# A helical minibinder against a PTS transporter subunit

The starting design is a 90-residue minibinder that lays its second and third helices against PTS sugar transporter subunit IIB from Brachyspira.

Target: MGLFGNKEKQKANNDKNIKTISIITICGNGLGSSLMLATNIKKLCEEAGIKNVNVEAKDFSGAKQSEADLYVSVEEFTSQLNVDYSKIIAVKNYHKKSDLKDSKLLEAINNLRNNN

Starting design: RRRFRRLLYRFFRRHPNLPRRVRDFLEFMFNIFEDDLEDGEDVDDIVDNFRRVARLYARRFKQNPEEYLDVLIEFIDLLYDEYKKLRKAQ

Predicted structure:
Amino acid sequence: MGLFGNKEKQKANNDKNIKTISIITICGNGLGSSLMLATNIKKLCEEAGIKNVNVEAKDFSGAKQSEADLYVSVEEFTSQLNVDYSKIIAVKNYHKKSDLKDSKLLEAINNLRNNN
Amino acid sequence: RRRFRRLLYRFFRRHPNLPRRVRDFLEFMFNIFEDDLEDGEDVDDIVDNFRRVARLYARRFKQNPEEYLDVLIEFIDLLYDEYKKLRKAQ
Repeated sequence: MGLFGNKEKQKANNDKNIKTISIITICGNGLGSSLMLATNIKKLCEEAGIKNVNVEAKDFSGAKQSEADLYVSVEEFTSQLNVDYSKIIAVKNYHKKSDLKDSKLLEAINNLRNNN
Repeated sequence: RRRFRRLLYRFFRRHPNLPRRVRDFLEFMFNIFEDDLEDGEDVDDIVDNFRRVARLYARRFKQNPEEYLDVLIEFIDLLYDEYKKLRKAQ
């Protein structure tokens, strides 16, 4: 039986055409903080088995000119974004992986994958 | 604490013509190095992560990305070597 578990195939035909989730990380300048955050997000997604995620680091000016599914940064910048609140993920720190795990990032990714 | 900060100052003196963006990035790495060590992170993991970020950062320069990468790696190696010296002094 190739249907071992309907739960492993909740969206059976969607696995081959999974939409890429675009994530922007944001810092003030220098890009070091947002690059660190982007690297940690990529690692977290890889460890969780989450596929088709594109993560780009930007400064605040570049982030305002961009459109993405999720915007991840510290409160200094997330409080200034003019986008739907559901797309904004606040972390306490750029470089601590535990702050990403405690944030709403994984929940938001799951919601995007499960919602039509 | 003060010992790693002296490394940062000496490094800036050895590289007086670094663009401000690069100096800011080095100071960011330095601050994270100290913070992660205080939290008990494994120094090998810290340094490996720093090397990954440095490669991504250096690729954003249109001119001389390899030269900037070399500067960043040099700093990372200085931090790691100073940490190793402190452990051997026991």

On binder helix 2, Phe25 and Phe28 cover target Gly32, with Phe28 also reaching Ser33 and Met36. Binder Ile32 rests on target His95, and the binder's Asp35, Asp36 and Asp39 form salt bridges with target Lys96. Helix 3 sets Phe50 and Val53 on target Met36, Leu56 and Tyr57 on target Leu35, and Arg60 on target Leu31.

All structures here are predictions, and every change in binding is computed from them, not measured. Each mutant is built from, and compared with, the current lead, the best design so far.

## Target His95 and Leu35

The first mutant has alanine in place of Ile32, which lies against target His95. It scores far above the starting design and becomes the current lead. Ala32 still touches the histidine, and binder Asp35 now packs there too. Binder Glu41 gains a salt bridge to target Lys97 and Arg52 reaches target Thr39, although Phe28 leaves target Gly32. The smaller side chain probably lets the helices settle more comfortably on the target.

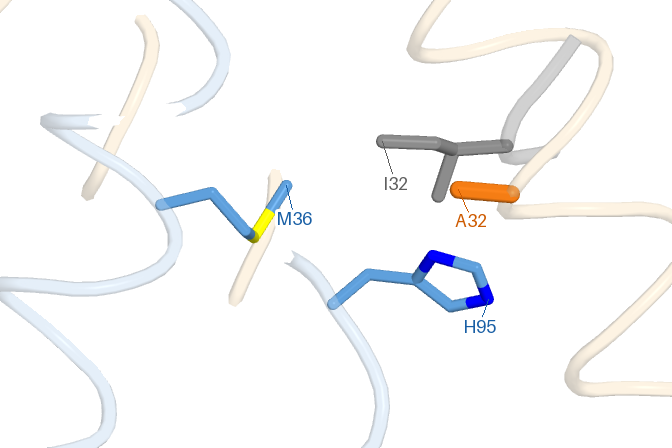
Alanine in place of Ile32 near target Met36 and His95, with the old side chain gray, the new one orange and target residues blue. Each close-up shows one of several predicted models, with close polar atoms joined by dashes; the discussion ignores those that don't recur across predictions.

Next come leucine in place of Ala32, beside target His95, and aspartate in place of Tyr57, which covers target Gly32 and Leu35. The pair is predicted to be strongly deleterious. No reliable complex emerges, so crowding at position 32 and a charge against a nonpolar patch are both only possible causes.

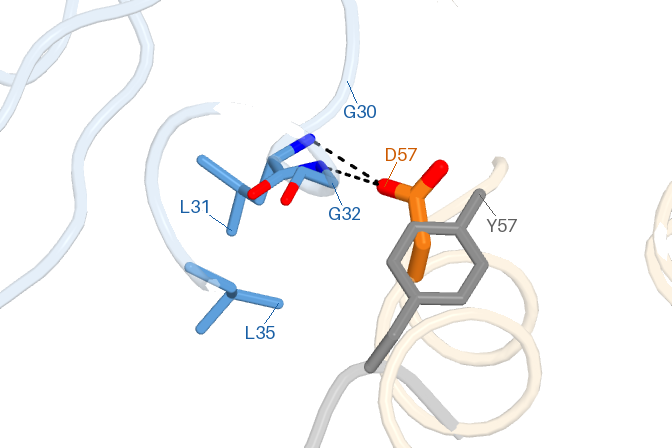
Aspartate in place of Tyr57, with target Gly30, Leu31, Gly32 and Leu35.

A related mutant combines leucine in place of Ala32, lysine in place of Asp36, leucine in place of Phe50 and glutamate in place of Tyr57. Ala32 and Asp36 contact target His95, Phe50 meets target Met36, and Tyr57 covers target Gly32 and Leu35. It ranks far lower. Its placement is uncertain, though the new lysine might be repelled by target Lys96.

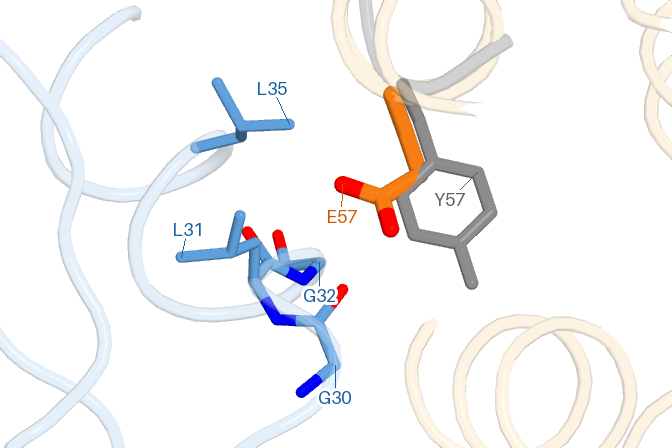
Glutamate in place of Tyr57, overlaid on the earlier pose beside target Gly30, Leu31, Gly32 and Leu35.

## Around target Met36

Methionine in place of Leu26, which has no lasting target contact, accompanies valine in place of Asn49, which hydrogen-bonds to target Asn40. Predicted binding is improved, and both mutations are carried forward. Val49 packs against target Lys43, while Met26 stays out of the interface. Nonpolar contact may be worth more here than a hydrogen bond that competes with water, but the two mutations are not separated.

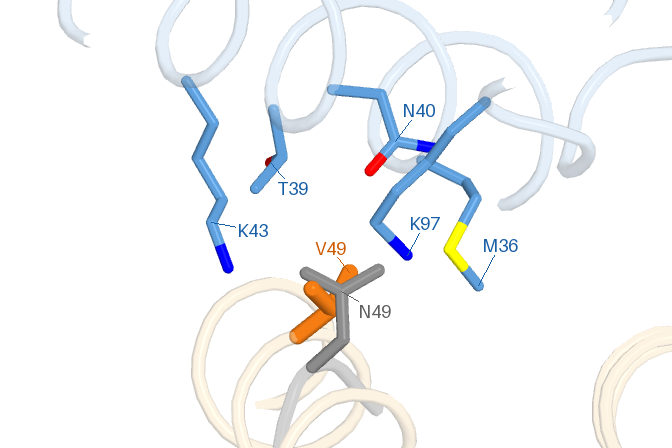
Valine in place of Asn49, with target Met36, Thr39, Asn40, Lys43 and Lys97.

A single mutation puts isoleucine in place of Phe28, whose ring now lies on target Ser33, Met36 and Tyr94. This is predicted to be very damaging. Ile28 only grazes Ser33 and Met36, and binder Phe50 and Tyr57 lose target Met36 and Gly32, respectively. Isoleucine branches next to the backbone and may be the wrong shape to fill the ring's space.

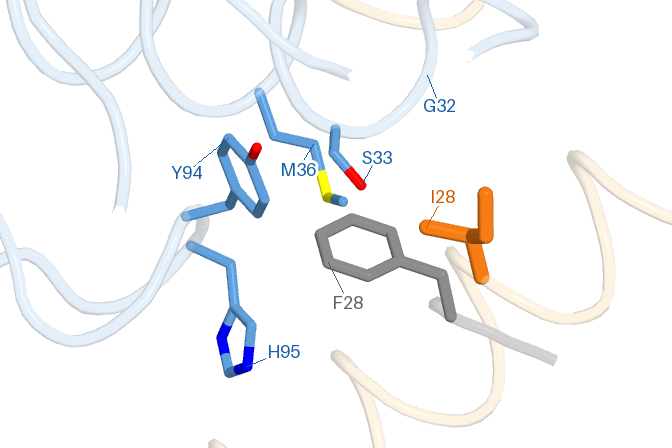
Isoleucine in place of Phe28, with target Gly32, Ser33, Met36, Tyr94 and His95.

Leucine in place of the same Phe28 is tried with asparagine in place of Asp36, glutamate in place of Asp48 and methionine in place of Tyr57. Beforehand, Asp36 brushes target His95 and Lys96, Asp48 pairs with target Lys43, and Tyr57 covers target Gly32 and Leu35. The mutant ranks higher and becomes the current lead.

Leu28 packs against target Gly32 and Met36, Asn36 hydrogen-bonds to target His95, and Met57 keeps target Leu35. Glu48 hardly reaches target Lys43, which pairs with binder Asp45 instead. Leucine branches farther out than isoleucine and may fit better, although any of the four mutations could contribute.

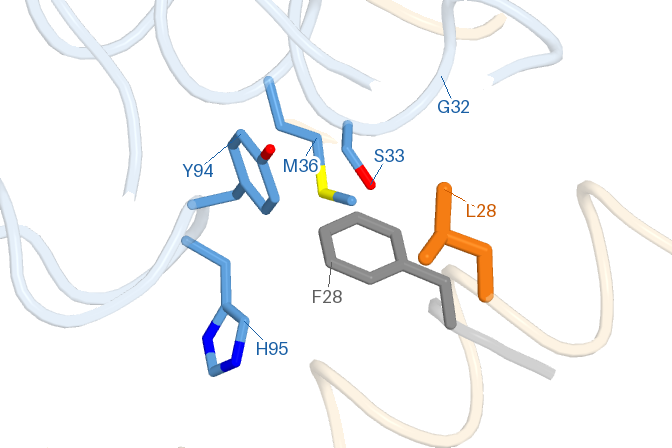
Leucine in place of Phe28, with target Gly32, Ser33, Met36, Tyr94 and His95.

The next mutant carries arginine in place of Ala32, the small contact with target His95. Predicted binding is sharply reduced. Arg32 reaches target Met36 as well as His95, but binder Asp35 and Asn36 lose their hydrogen bonds to the histidine. The long side chain seems to disrupt its neighbors' contacts.

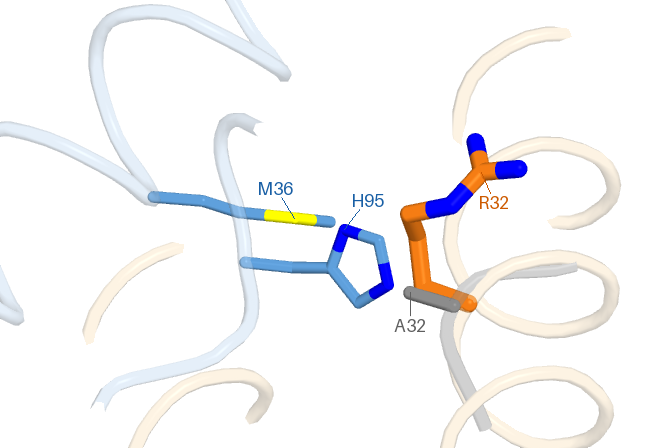
Arginine in place of Ala32, with target Met36 and His95.

## Target Lys43, Lys96 and the surface between

Glutamine in place of Leu28 comes with glutamate in place of Asp39, glutamine in place of Asp45 and asparagine in place of Arg52. Leu28 sits on target Gly32 and Met36, and Arg52 on target Thr39 and Lys43. Asp39 pairs with target Lys96, and Asp45 with target Lys43 and Lys97. The combination scores far below the current lead.

Glu39 keeps its salt bridge and Gln28 hydrogen-bonds to the backbone of target Ser33, but Gln45 and Asn52 make only glancing contacts. Lost nonpolar packing and lost charge pairing may both count.

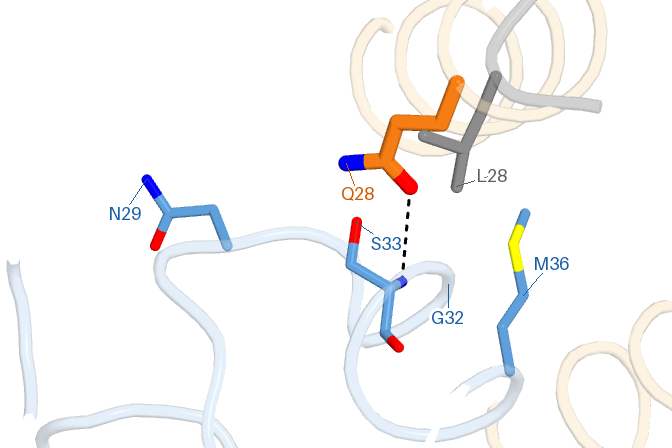
Glutamine in place of Leu28, with target Asn29, Gly32, Ser33 and Met36.

Serine in place of Asp45 removes a carboxylate that bridges target Lys43 and Lys97 but also lies near target Glu47. The mutation is predicted to be neutral and is not kept. Ser45 hydrogen-bonds to target Lys43, and binder Ile46 reaches target His95. These contacts, with relief from like-charge repulsion, plausibly offset the lost salt bridges.

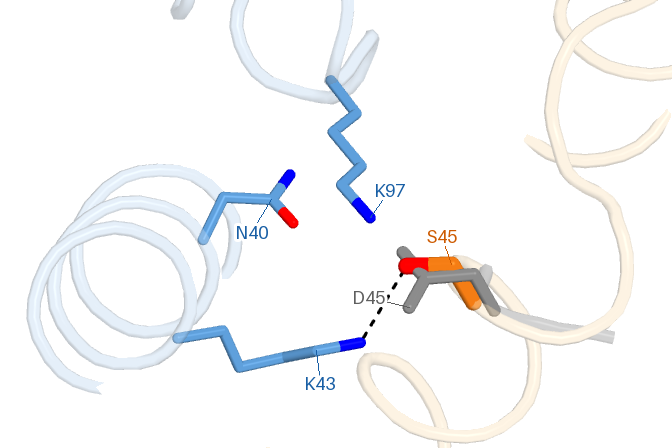
Serine in place of Asp45, with target Asn40, Lys43 and Lys97.

Valine in place of Ala32 adds two methyl groups beside target His95. This mutant ranks lower. Val32 also touches target Met36, while binder Asp45 loses its salt bridge to target Lys97. As with isoleucine and arginine, extra bulk here may change how the binder sits.

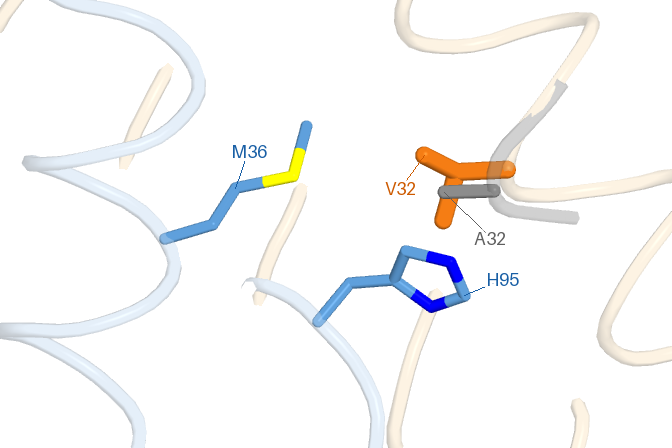
Valine in place of Ala32, with target Met36 and His95.

## Along target Leu35 and Thr39

Another mutant has isoleucine in place of Arg21, leucine in place of Ala32, aspartate in place of Arg52 and alanine in place of Val53. Arg21 skims target Gly30, Ala32 meets target His95, Arg52 lies along target Thr39 and Lys43, and Val53 covers target Leu35 and Met36. Predicted binding is greatly reduced.

Ile21 gains target Asn29 and Leu31, Asp52 pairs with target Lys43, and Ala53 keeps valine's partners. However, binder Asp35 loses target His95, and Asp39 no longer packs against target Lys96. The loss at His95 recalls arginine at position 32, making Leu32 a suspect.

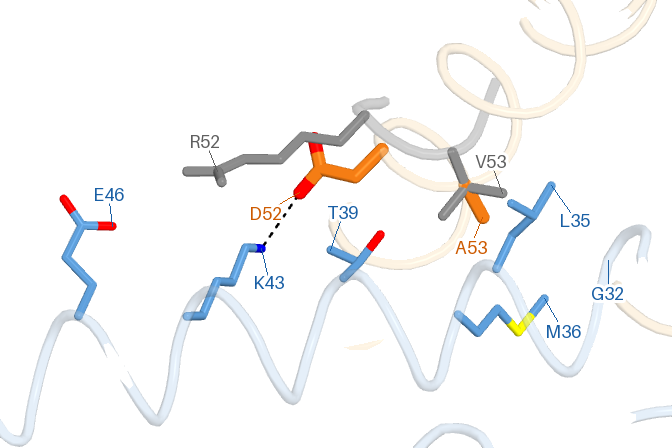
Alanine in place of Val53 and aspartate in place of Arg52, with target Gly32, Leu35, Met36, Thr39, Lys43 and Glu46.

Histidine in place of Glu41 is paired with proline in place of Val53. The glutamate, in a binder loop, touches target Lys96 and hydrogen-bonds to Ser98, while the valine covers target Leu35 and Met36. Together they are predicted to be highly deleterious. The binder cannot be placed with confidence. Proline lacks a backbone amide hydrogen and may distort helix 3.

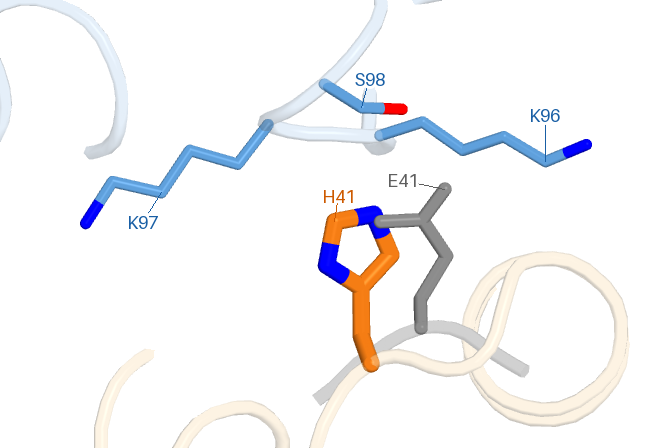
Histidine in place of Glu41, overlaid on the earlier pose beside target Lys96, Lys97 and Ser98.

Now consider leucine in place of both Phe25 and Ala32, isoleucine in place of Val49 and tryptophan in place of Arg52. Phe25 touches target Gly32, Ala32 target His95, Val49 target Met36 and Thr39, and Arg52 target Thr39 and Lys43. The mutant scores far below the current lead. There is no dependable structure to explain why, though three enlarged side chains could overfill the interface.

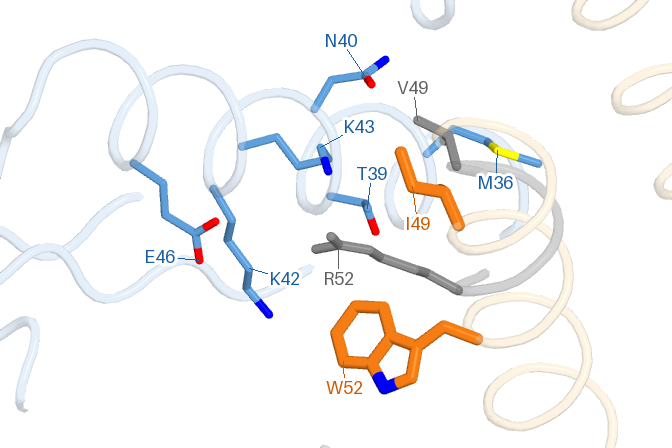
Isoleucine in place of Val49 and tryptophan in place of Arg52, with target Met36, Thr39, Asn40, Lys42, Lys43 and Glu46.

## The target's His95 loop and the interface rim

Threonine in place of both Asn36 and Met57 joins alanine in place of Asp39 and glutamate in place of Asp45. Asn36 hydrogen-bonds to target His95, Met57 rests on target Leu35, and the aspartates pair with target lysines. The set is predicted to be severely damaging.

Glu45 keeps its salt bridges, but Thr36 scarcely meets target His95, Ala39 loses target Lys96, and Thr57 shifts to target Leu31. Weakening both ends of the interface probably explains the result.

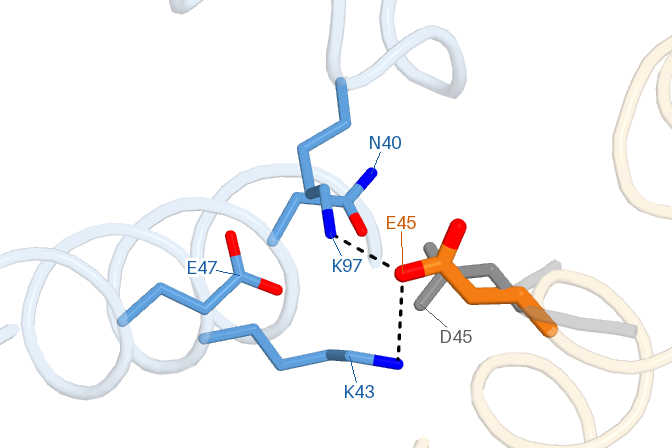
Glutamate in place of Asp45, with target Asn40, Lys43, Glu47 and Lys97.

A further mutant has leucine in place of Ala32, tyrosine in place of Asp35, phenylalanine in place of Asn36 and valine in place of Arg60. The first three original residues all contact target His95, Asp35 also pairs with target Lys96, and Arg60 lies on target Leu31. It ranks much lower. Its binding mode is unresolved, but large rings are unlikely to reproduce the compact hydrogen bonding around the histidine.

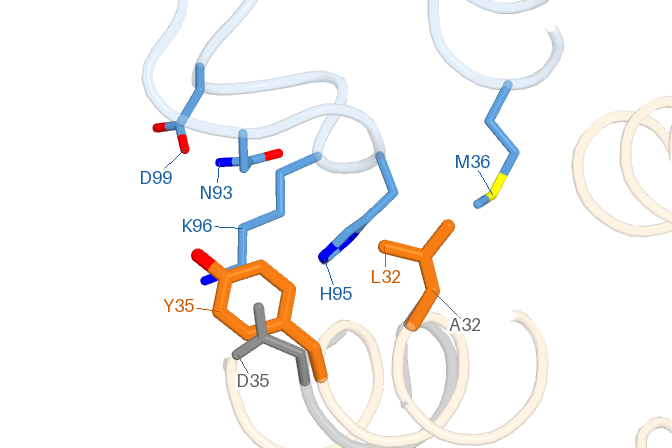
Tyrosine in place of Asp35 and leucine in place of Ala32, overlaid on the earlier pose beside target Met36, Asn93, His95, Lys96 and Asp99.

Serine in place of Asp35 is combined with valine in place of Glu41, glutamate in place of Arg52 and leucine in place of Met57. Between them, Asp35 and Glu41 engage target His95, Lys96 and Ser98. Arg52 lies on target Thr39 and Lys43, and Met57 on target Leu35. Predicted binding is reduced.

Leu57 keeps target Leu35 and Glu52 keeps target Thr39, but Ser35 makes only a hydrogen bond to target Lys96, and Val41 finds no regular partner. Removing two acids beside that lysine is a likely cost.

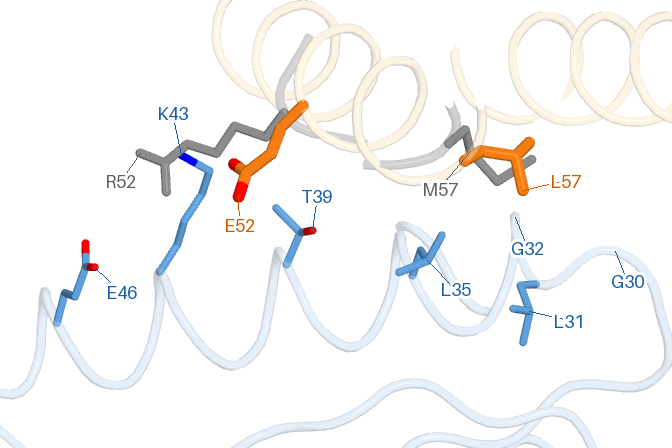
Leucine in place of Met57 and glutamate in place of Arg52, with target Gly30, Leu31, Gly32, Leu35, Thr39, Lys43 and Glu46.

Glutamate in place of Arg52 also appears with leucine in place of Phe25, lysine in place of Arg59 and proline in place of Lys62. Arg52 contacts target Thr39 and Lys43, Phe25 covers target Gly32, and the other two make no sustained contact. The combination is predicted to be tolerated, with about the same ranking, and the current lead stays.

Glu52 retains target Thr39, Leu25 only brushes target Gly32, and binder Asp45 loses its bridge to target Lys43. These peripheral contacts seem adaptable, though opposing effects could be canceling.

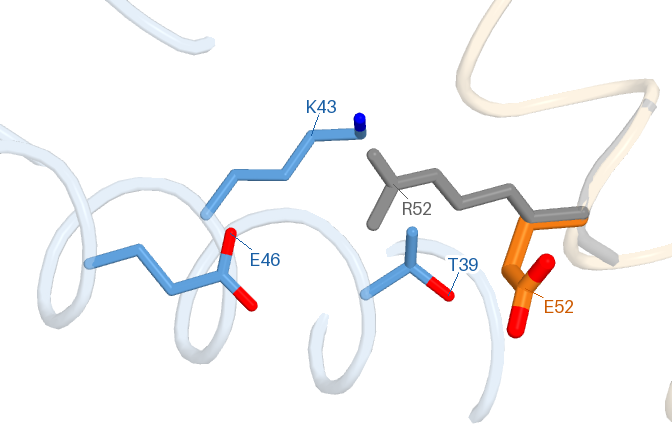
Glutamate in place of Arg52, with target Thr39, Lys43 and Glu46.

## The whole interface

The best design carries Met26, Leu28, Ala32, Asn36, Glu48, Val49 and Met57. It ranks far higher than the start, and its interface is confidently predicted.

Final design: RRRFRRLLYRFFRRHPNLPRRVRDFMELMFNAFEDNLEDGEDVDDIVEVFRRVARLMARRFKQNPEEYLDVLIEFIDLLYDEYKKLRKAQ

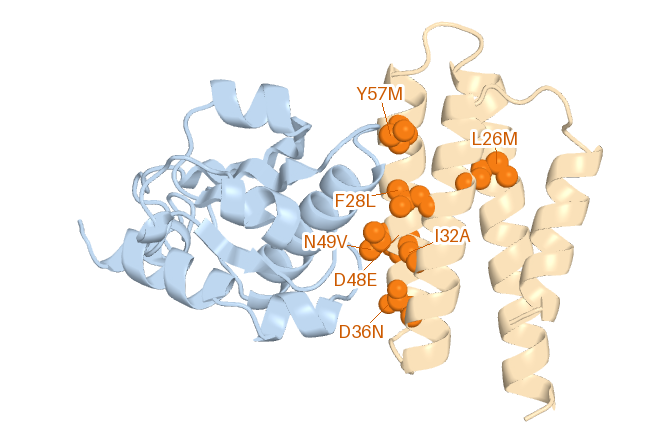
The final complex, with the target pale blue, the binder pale orange and side chains that differ from the start as orange spheres.

The predictions favor a nonpolar binder face over target Gly32, Leu35, Met36 and Thr39, built from Leu28, Val49, Phe50, Val53, Leu56 and Met57. Beside it, they favor a very small residue at binder position 32, where alanine outranks isoleucine, valine and arginine in direct comparisons. They also favor compact hydrogen-bonding partners for target His95 at binder positions 35 and 36, and acids near target Lys96 at 35, 39 and 41. Binder positions 25, 45 and 52 appear more permissive.

The clearest things to avoid are bulk at binder position 32 and isoleucine at 28. Combined mutants also argue, less directly, against a polar residue at 28, aromatic rings at 35 and 36, proline at 53 and an acid at 57.